Interviewer: What chemical problem does this site pose?

Designer: It mixes charged and oily side chains across helices and loops, so a binder must cover hydrophobic surface without burying charges unpaired. The target is a transcriptional regulator from Eubacteriales, possibly just one domain. All structures and binding changes here are predictions, not measurements.

Interviewer: The target sequence is: MYLKRLRELREDHDLKQTDIAKLLGIHQPVYSRYERGYQNIPLEHLVKLADFYQVSLDYIFERTEEK

The starting antibody Fv, numbered sequentially along each chain, is: VH: QVQLVQSGAEVKKPGSSVKVSCKASGGSFSDYADSWVRQAPGQGLEWMGWISLYYRSINYAQKFQGRVIITADESSNTAYMELNSLKSEDTAVYYCAKEERRERRRGTFKRTQALAIWGQGTMVTVSS VL: DIVLTQTPLSLPVSLGDQASISCRSSQSDPYDPIFIFRHWYLQKPGQSPKLLIYKVSNRFSGVPDRFSGSGSGTDFTLKISRVEAEDLGVYFCSQNFLRRDYTFGAGTKLELK

Computed backbone of the complex, before any changes:
């Protein structure tokens, strides 16, 4: 699953992939595969990023329902 | 350059509410104020909260949690801050503010992460 | 909860003096310092605050090069190489996590002797 908002969030906060990899306790190439959609991001990492960025999982999944 | 223009001064009684508006002009549709900051007379600056319609996210300072409501209307480029259960210590100038982004080398957008653009302030006086 | 301690709270100067204002954050953030952003603002009498320095050392657009910022760890400093009359006012340091959770110092009043 490609989650384009992971890249958008990181770049919008002026962060490198290495910064996020460090936050998640993983190697940068692993995070790069998550961001490019070549490997699904584990749910535990996704929840941590949602909390870190202070966004909903619905935002990250590109759910189109507006409140 | 974007300008933030706030609603006029207000005098309120304790226990009432106030709603201050902040209109962004001279920018794009996503140029609404994202933060609110207050300053009591002769005192320092106090951040109240932040909103992003882009991220569908709101964050309030703990001191104001439960009393402040921050909203924004993209169609009018207007942000609002409502403060409930007013007390005399809520007498202050209330500012809206927003970040101004900077161009990033290699084509990505670089951000200041700072409150670069400020409204003129709205004096709210709470007295019995 | 983070407290920013500015020193001094009042800084009397003569025009042409060098001025230095320090800010210290009360505690290390649980996140890596790269996620913490630190800034300086000037508020002149009767005006809204204006951004001077963002991310410790970057001058905002239109800010004269006599203003400089530096910092290490939880300490960061604003310097004015030669104070001019237009520099008088109250200086605030600030810190935020990403784009939120802003904290401001109590302010430093730069004023004539």
């Amino acid at each position: 699953m490609y989650l384009k908002r992971l890249r958008e969030l990181r770049e919008d906060h002026d962060l490198k992939q290495t910064d996020i990899a460090k936050l998640l306790g993983i190697h940068q190439p692993v995070y790069s595969r998550y961001e490019r959609g070549y490997q699904n991001i584990p749910l535990e990492h996704l929840v941590k990023l949602a909390d870190f960025y202070q966004v909903s999982l619905d935002y990250i999944f590109e759910r189109t329902e507006e409140k | 350059q974007v300008q933030l223009v706030q609603s006029g001064a207000e005098v309120k009684k304790p226990g009432s509410s106030v709603k201050v508006s902040c209109k962004a002009s001279g920018g794009s549709f996503s140029d609404y104020a994202d933060s609110w900051v207050r300053q009591a007379p002769g005192q320092g600056l106090e951040w109240m909260g932040w909103i992003s319609l882009y991220y569908r996210s709101i964050n309030y300072a703990q001191k104001f949690q439960g009393r402040v409501i921050i909203t924004a209307d993209e169609s009018s480029n207007t942000a609002y801050m409502e403060l409930n259960s007013l007390k005399s210590e809520d007498t202050a100038v209330y500012y809206c503010a927003k970040e101004e982004r900077r161009e990033r080398r290699r084509g990505t957008f670089k951000r200041t992460q700072a409150l670069a653009i400020w409204g003129q302030g709205t004096m709210v006086t709470v007295s019995s | 909860d983070i407290v920013l301690t500015q020193t001094p709270l009042s800084l009397p100067v003569s025009l042409g003096d060098q001025a230095s204002i320090s800010c210290r954050s009360s505690q290390s953030d649980p996140y890596d310092p790269i996620f913490i952003f630190r800034h300086w603002y000037l508020q002149k009498p009767g005006q809204s605050p204006k951004l001077l320095i963002y991310k410790v050392s970057n001058r905002f657009s239109g800010v004269p090069d006599r203003f400089s910022g530096s910092g290490s760890g939880t300490d960061f400093t604003l310097k004015i190489s030669r104070v001019e009359a237009e520099d008088l006012g109250v200086y605030f340091c600030s810190q935020n996590f990403l784009r939120r959770d802003y904290t401001f110092g109590a302010g430093t009043k730069l004023e004539l002797k």

What comes of heavy Y54I/S57L/R111I with light Y31D?

Designer: The start has no reliable pose, so the old contacts are unknown. The predicted effect is negative. The variant also lacks a dependable pose, leaving the cause unclear.

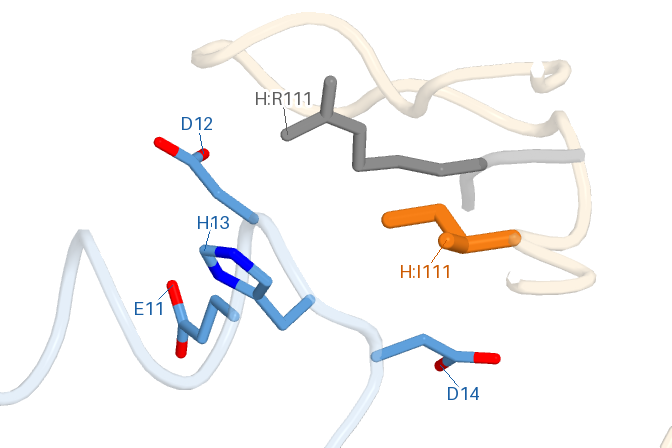
Heavy R111I near target Glu11 to Asp14, with the old side chain gray, the new orange and the target blue. The close-ups each come from a single predicted structure, whose polar contacts are dashed; a bond that most other predictions lack is treated as absent in the text.

Interviewer: And heavy Y54R/N59K/F109L with light I34R?

Designer: Again the old contacts are unknown. This is predicted to strengthen binding and becomes the incumbent, the design that later variants build on and are compared with. A pose emerges: light Arg34 hydrogen-bonds to the target's Asp19 backbone and lies against Lys22. Heavy Arg54 grazes target Asp12 and Tyr59, while heavy Lys59 and Leu109 brush target Gln54 and Asp14 respectively. Added positive charge may suit the acidic surface, though no mutation is isolated.

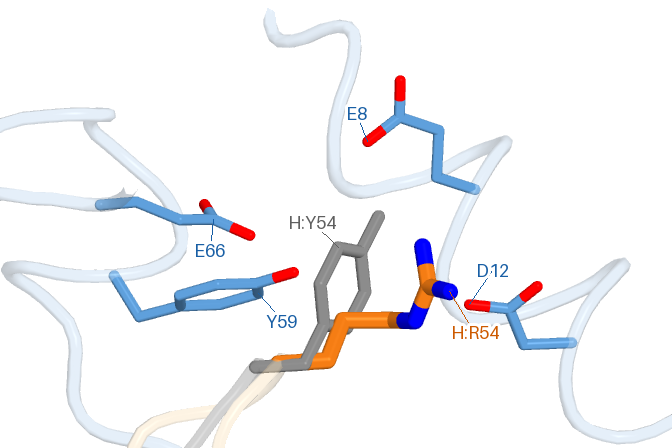
Heavy Y54R with target Glu8, Asp12, Tyr59 and Glu66.

Interviewer: What about light Y31S/F97T?

Designer: Light Tyr31 has no stable contact, while light Phe97 rests on target Phe52. The pair is predicted to be strongly deleterious, and the pose becomes uncertain. Threonine probably cannot replace the aromatic packing, although the serine may contribute.

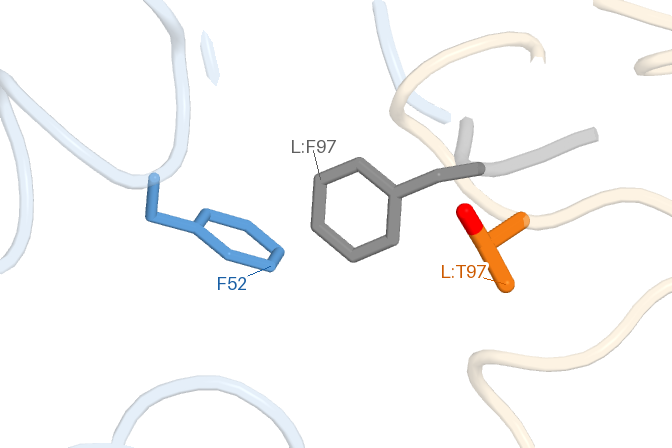
Light F97T beside target Phe52.

Interviewer: Suppose heavy R111Y joins light R34Y?

Designer: Heavy Arg111 meets target Asp12 through packing, a salt bridge and a backbone hydrogen bond; light Arg34 touches target Asp19 and Lys22. Binding is predicted to weaken, with no clear pose. Losing two positive charges beside aspartates is a plausible cause.

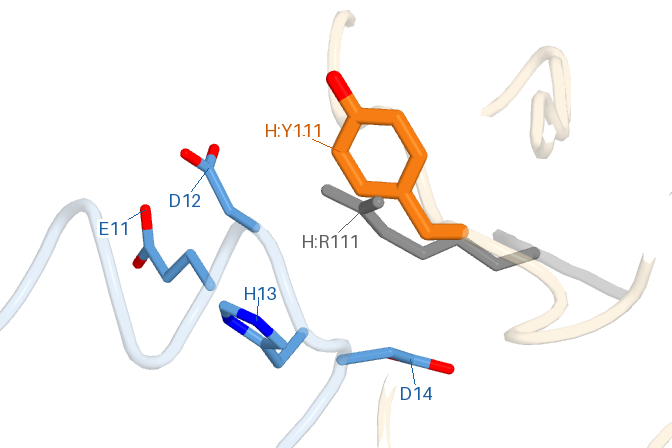
Heavy R111Y with target Glu11, Asp12, His13 and Asp14.

Interviewer: How about heavy R104E/R111K with light Y31G/R34M?

Designer: The same two arginines hold target Asp12 and Asp19, while heavy Arg104 and light Tyr31 have no lasting contacts. The predicted effect is negative, and the placement is unreliable. Lysine keeps its charge, but the set overall makes the binder less positive, which may suit this site poorly.

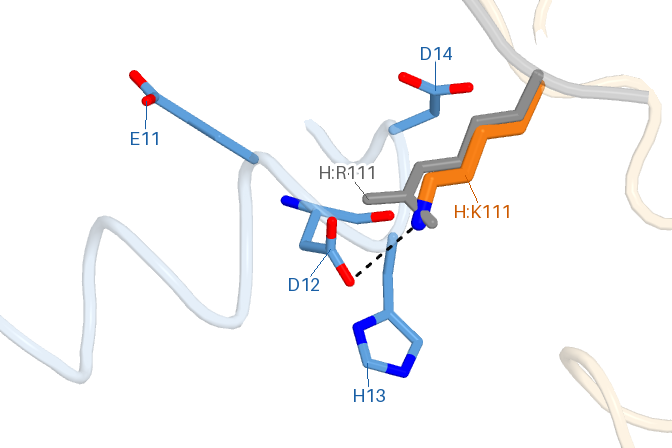
Heavy R111K with target Glu11 to Asp14.

Interviewer: Take heavy R54E/Y55F/L109F with light R99I.

Designer: Heavy Tyr55 nestles among target Leu9, Asp12, His13, Val55 and Tyr59, and hydrogen-bonds to Asp12. The other three only graze the target around Asp12. The variant is predicted to weaken binding sharply, leaving no trustworthy pose. Removing the hydroxyl and placing glutamate near that aspartate could both hurt.

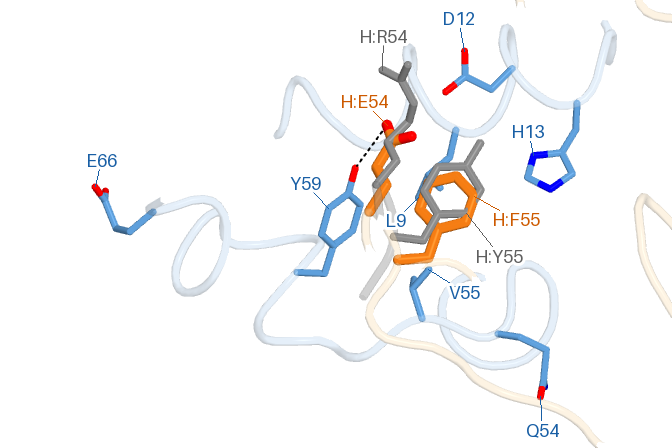
Heavy R54E/Y55F with target residues including Leu9, Asp12, His13 and Tyr59.

Interviewer: What happens with heavy S57R and light R100N?

Designer: Heavy Ser57 hydrogen-bonds to the target's Gln54 backbone. Light Arg100 bonds to the target's Phe52 backbone and packs against Gln54. The change is predicted to be deleterious, and the pose is no longer dependable. Arginine may crowd the serine's spot, and asparagine may be too short to reach.

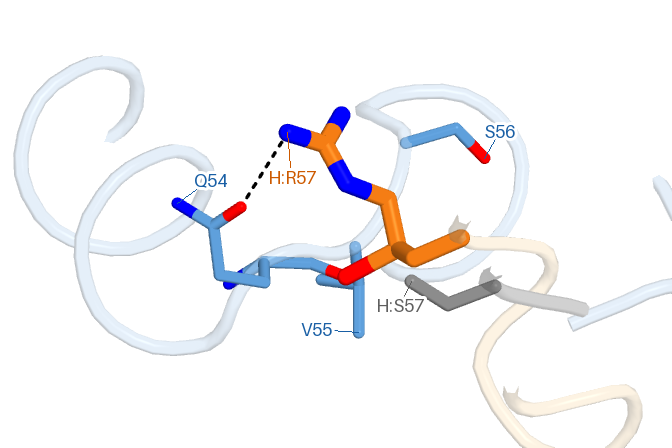
Heavy S57R beside target Gln54, Val55 and Ser56.

Interviewer: And heavy G107P with light Y31F?

Designer: Neither old residue consistently touches the target. The pair is predicted to be neutral, and the incumbent stays. The replacements make no regular contact either, which may explain the tolerance.

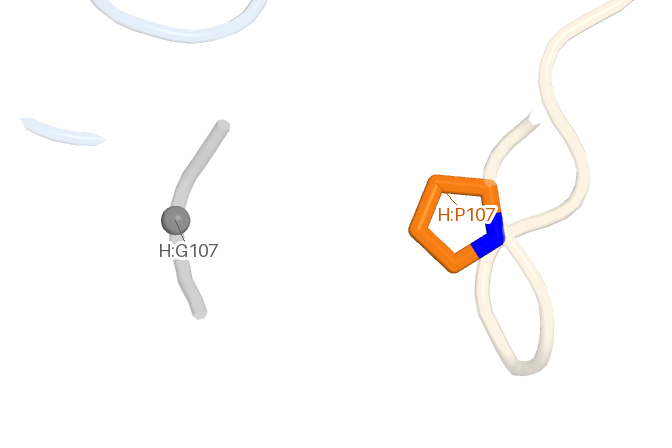
Heavy G107P, with the old binder laid onto the new pose and no target residue close enough to draw.

Interviewer: What does heavy R56P/K59N do?

Designer: Heavy Arg56 leans on target Thr64, and heavy Lys59 brushes target Gln54. The predicted effect is negative, with an uncertain pose. Proline might distort the loop carrying heavy Tyr55, and two positive charges also disappear.

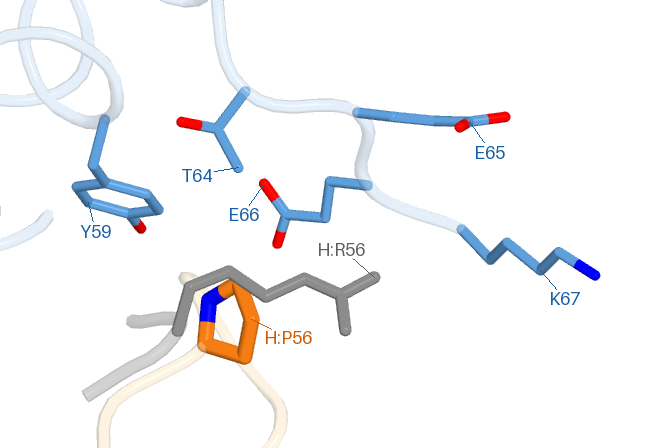
Heavy R56P, laid onto the earlier pose, near target Tyr59 and Thr64 to Lys67.

Interviewer: Consider heavy Q113G with light R99G.

Designer: Heavy Gln113 hydrogen-bonds to the target's His13 backbone, and light Arg99 skims target Asp12 and His13. This is predicted to be beneficial, so both are carried forward. Neither glycine keeps a contact, and heavy Arg111 stops packing on target Asp12. The contacts don't explain the gain; perhaps the loops settle more easily.

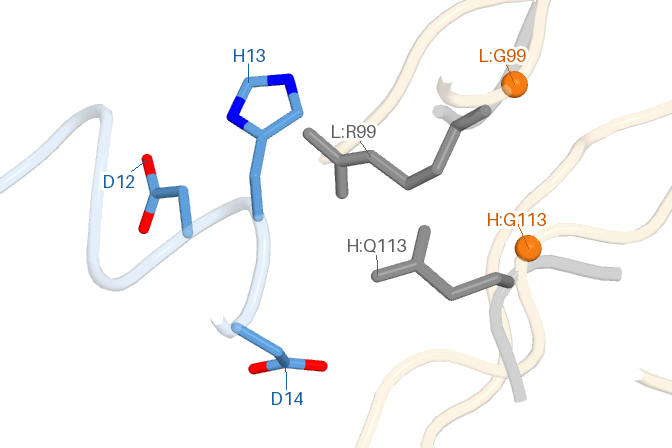
Heavy Q113G and light R99G with target Asp12, His13 and Asp14.

Interviewer: How does heavy R56L/S57K fare?

Designer: Heavy Arg56 now just grazes target Tyr59 and Thr64, while heavy Ser57 still bonds to the target's Gln54 backbone. Binding is predicted to weaken. The leucine packs on target Thr64 and the lysine on Gln54 and Val55, but the serine's bond is gone and heavy Arg111 rearranges its contacts. Extra packing apparently cannot compensate.

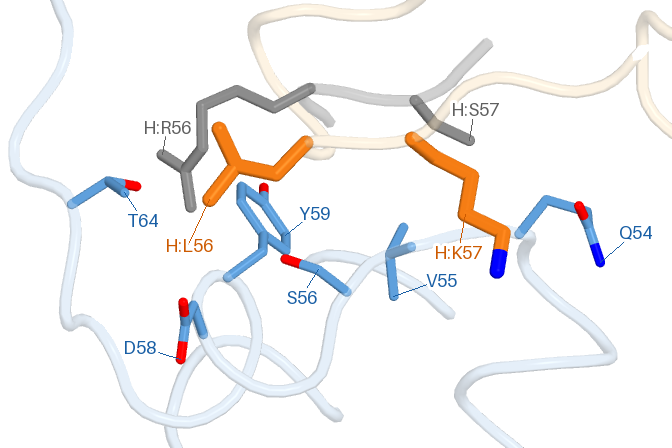
Heavy R56L/S57K with target residues including Gln54, Val55, Tyr59 and Thr64.

Interviewer: What about heavy R54K/R56S/R111L with light R100I?

Designer: Heavy Arg54 now forms a salt bridge with target Asp12, and heavy Arg56 makes only glancing contact. Heavy Arg111 hydrogen-bonds to target Asp12 and Asp14, and light Arg100 to the Phe52 backbone. The predicted effect is strongly negative, with no credible pose. Removing four arginines probably strips too many polar contacts, though their shares are unknown.

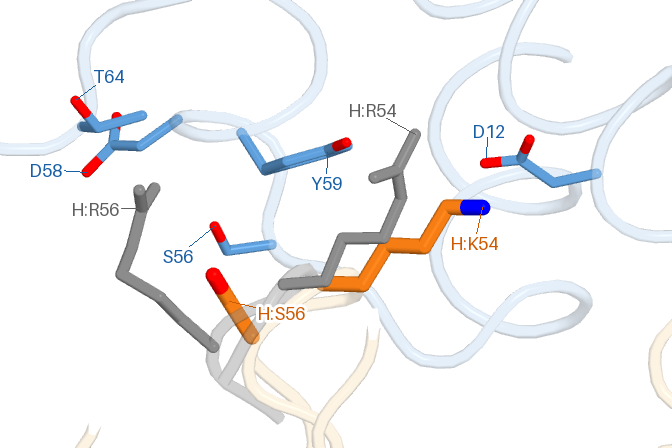
Heavy R54K/R56S, laid onto the earlier pose, with target residues including Asp12, Tyr59 and Thr64.

Interviewer: And heavy R54Y with light R34I?

Designer: These arginines form salt bridges with target Asp12 and Asp19 respectively, the light one also lying against positively charged Lys22. Restoring the starting residues is predicted to be deleterious. The tyrosine packs on target Tyr59 and Glu66, and the isoleucine on Asp19. Heavy Lys110 gains a salt bridge to target Asp14, but heavy Arg111 loses its hydrogen bonds. Packing seems a poor substitute for the two original charge pairs.

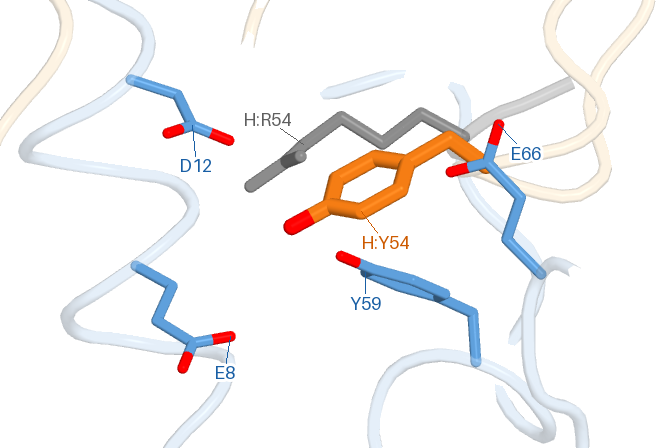
Heavy R54Y with target Glu8, Asp12, Tyr59 and Glu66.

Interviewer: What follows from heavy K110T/R111N?

Designer: Both lie against target Asp14, and heavy Arg111 hydrogen-bonds to it and to the Asp12 backbone. The pair is predicted to strengthen binding and becomes the incumbent. Heavy Thr110 bonds to the target backbone at Glu11, Asp12 and Asp14, and heavy Asn111 pairs backbone to backbone with Asp12. Heavy Arg104 gains a salt bridge to target Asp14. Shorter polar residues may let the loop fit closer while a neighbor supplies the charge.

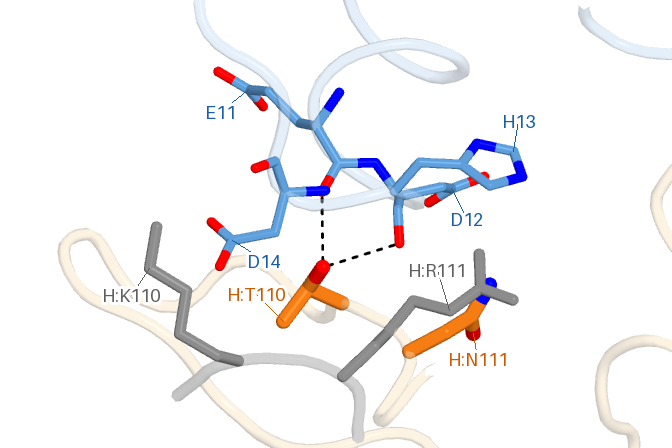
Heavy K110T/R111N with target Glu11 to Asp14, the old binder laid onto the new pose.

Interviewer: Take heavy Y55S/T110A.

Designer: Heavy Tyr55 still sits among target Leu9, Asp12, His13, Val55 and Tyr59, and heavy Thr110 makes those backbone bonds. Binding is predicted to weaken greatly. The pose shifts: the serine merely brushes target Ala50, Asp51 and Val55, the alanine packs on His13, and heavy Ser57 loses its bond. Losing the ring probably removes an anchor, although the alanine may share responsibility.

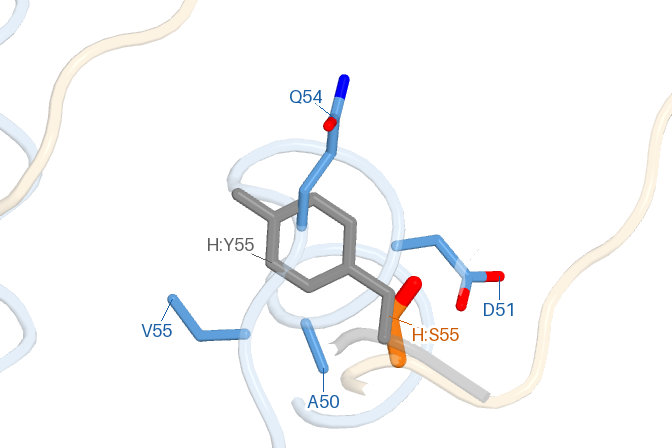
Heavy Y55S with target Ala50, Asp51, Gln54 and Val55, the old binder laid onto the new pose.

Interviewer: How about heavy T110Y with light D32Q?

Designer: Heavy Thr110 has its bonds to the target backbone, and light Asp32 lightly touches target Lys22. The predicted effect is positive, and both are kept. The tyrosine packs on target Asp14, the glutamine on Lys22, and heavy Arg104 gains a bond to the target's Glu11 backbone. Together these may outweigh the threonine's bonds, which appear replaceable.

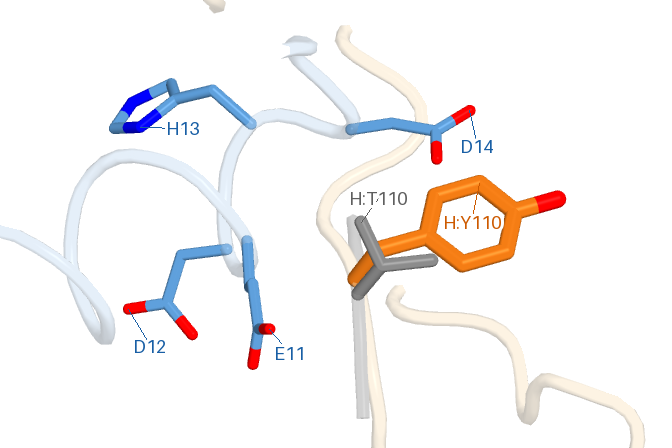
Heavy T110Y with target Glu11 to Asp14.

Interviewer: And heavy D34I with light Y31D?

Designer: Heavy Asp34 has no steady contact, while light Tyr31 now rests on target Leu23. This is predicted to be beneficial, giving a new incumbent. The isoleucine stays off the target, the aspartate grazes target Lys22, and heavy Trp50 gains packing on target Gln54. The contacts explain little; isoleucine might support the loops from within.

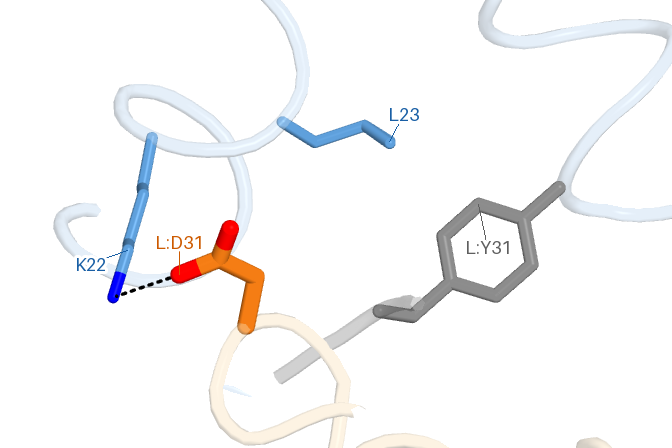
Light Y31D with target Lys22 and Leu23.

Interviewer: What does heavy A33G with light D29V do?

Designer: Neither original residue has a stable target contact. The pair is predicted to be strongly deleterious. The replacements also stay off the target, yet heavy Trp50 loses its packing on target Gln54, and heavy Arg104 its bond to Glu11. An indirect change in loop shape is plausible.

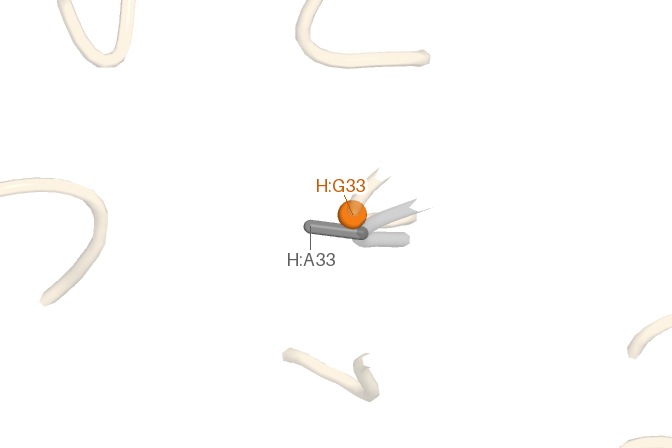
Heavy A33G, with no target residue close enough to draw.

Interviewer: Which design is best overall?

Designer: The incumbent carrying heavy D34I/Y54R/N59K/F109L/K110Y/R111N/Q113G and light Y31D/D32Q/I34R/R99G. It has a confident modelled interface and is predicted to bind far better than the start.

Its sequence is: VH: QVQLVQSGAEVKKPGSSVKVSCKASGGSFSDYAISWVRQAPGQGLEWMGWISLRYRSIKYAQKFQGRVIITADESSNTAYMELNSLKSEDTAVYYCAKEERRERRRGTLYNTGALAIWGQGTMVTVSS VL: DIVLTQTPLSLPVSLGDQASISCRSSQSDPDQPRFIFRHWYLQKPGQSPKLLIYKVSNRFSGVPDRFSGSGSGTDFTLKISRVEAEDLGVYFCSQNFLGRDYTFGAGTKLELK

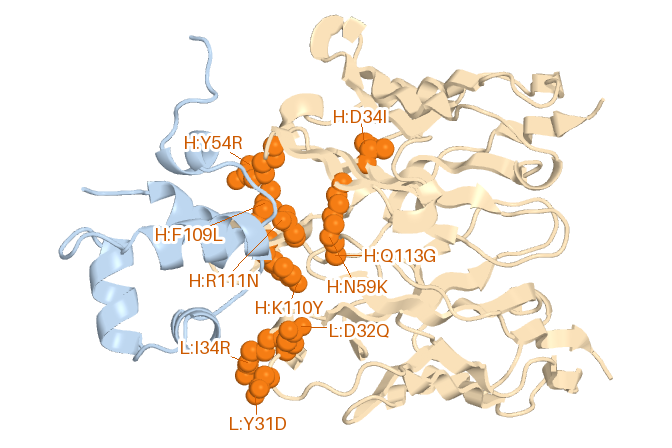
The final complex, target pale blue and binder pale orange, with side chains that differ from the start as orange spheres.

Interviewer: So what does this target want?

Designer: The predictions favor positive partners for its aspartates: heavy Arg54 and Arg101 for Asp12, heavy Arg104 and light Lys55 for Asp14, and light Arg34 for Asp19. They favor aromatic and oily packing, with heavy Tyr55 against target Leu9, His13, Val55 and Tyr59, and light Phe35, Phe97 and Leu98 around target Phe52. The target backbone takes hydrogen bonds from small heavy Ser57, heavy Asn111 and long light Arg100, while heavy Tyr110 covers target Asp14.

Since mutations come in groups, individual roles remain inferences. Still, the predictions argue against shrinking the aromatic anchors, enlarging heavy Ser57, removing the arginines paired with aspartates unless another takes over, or assuming that residues outside the interface are free to change.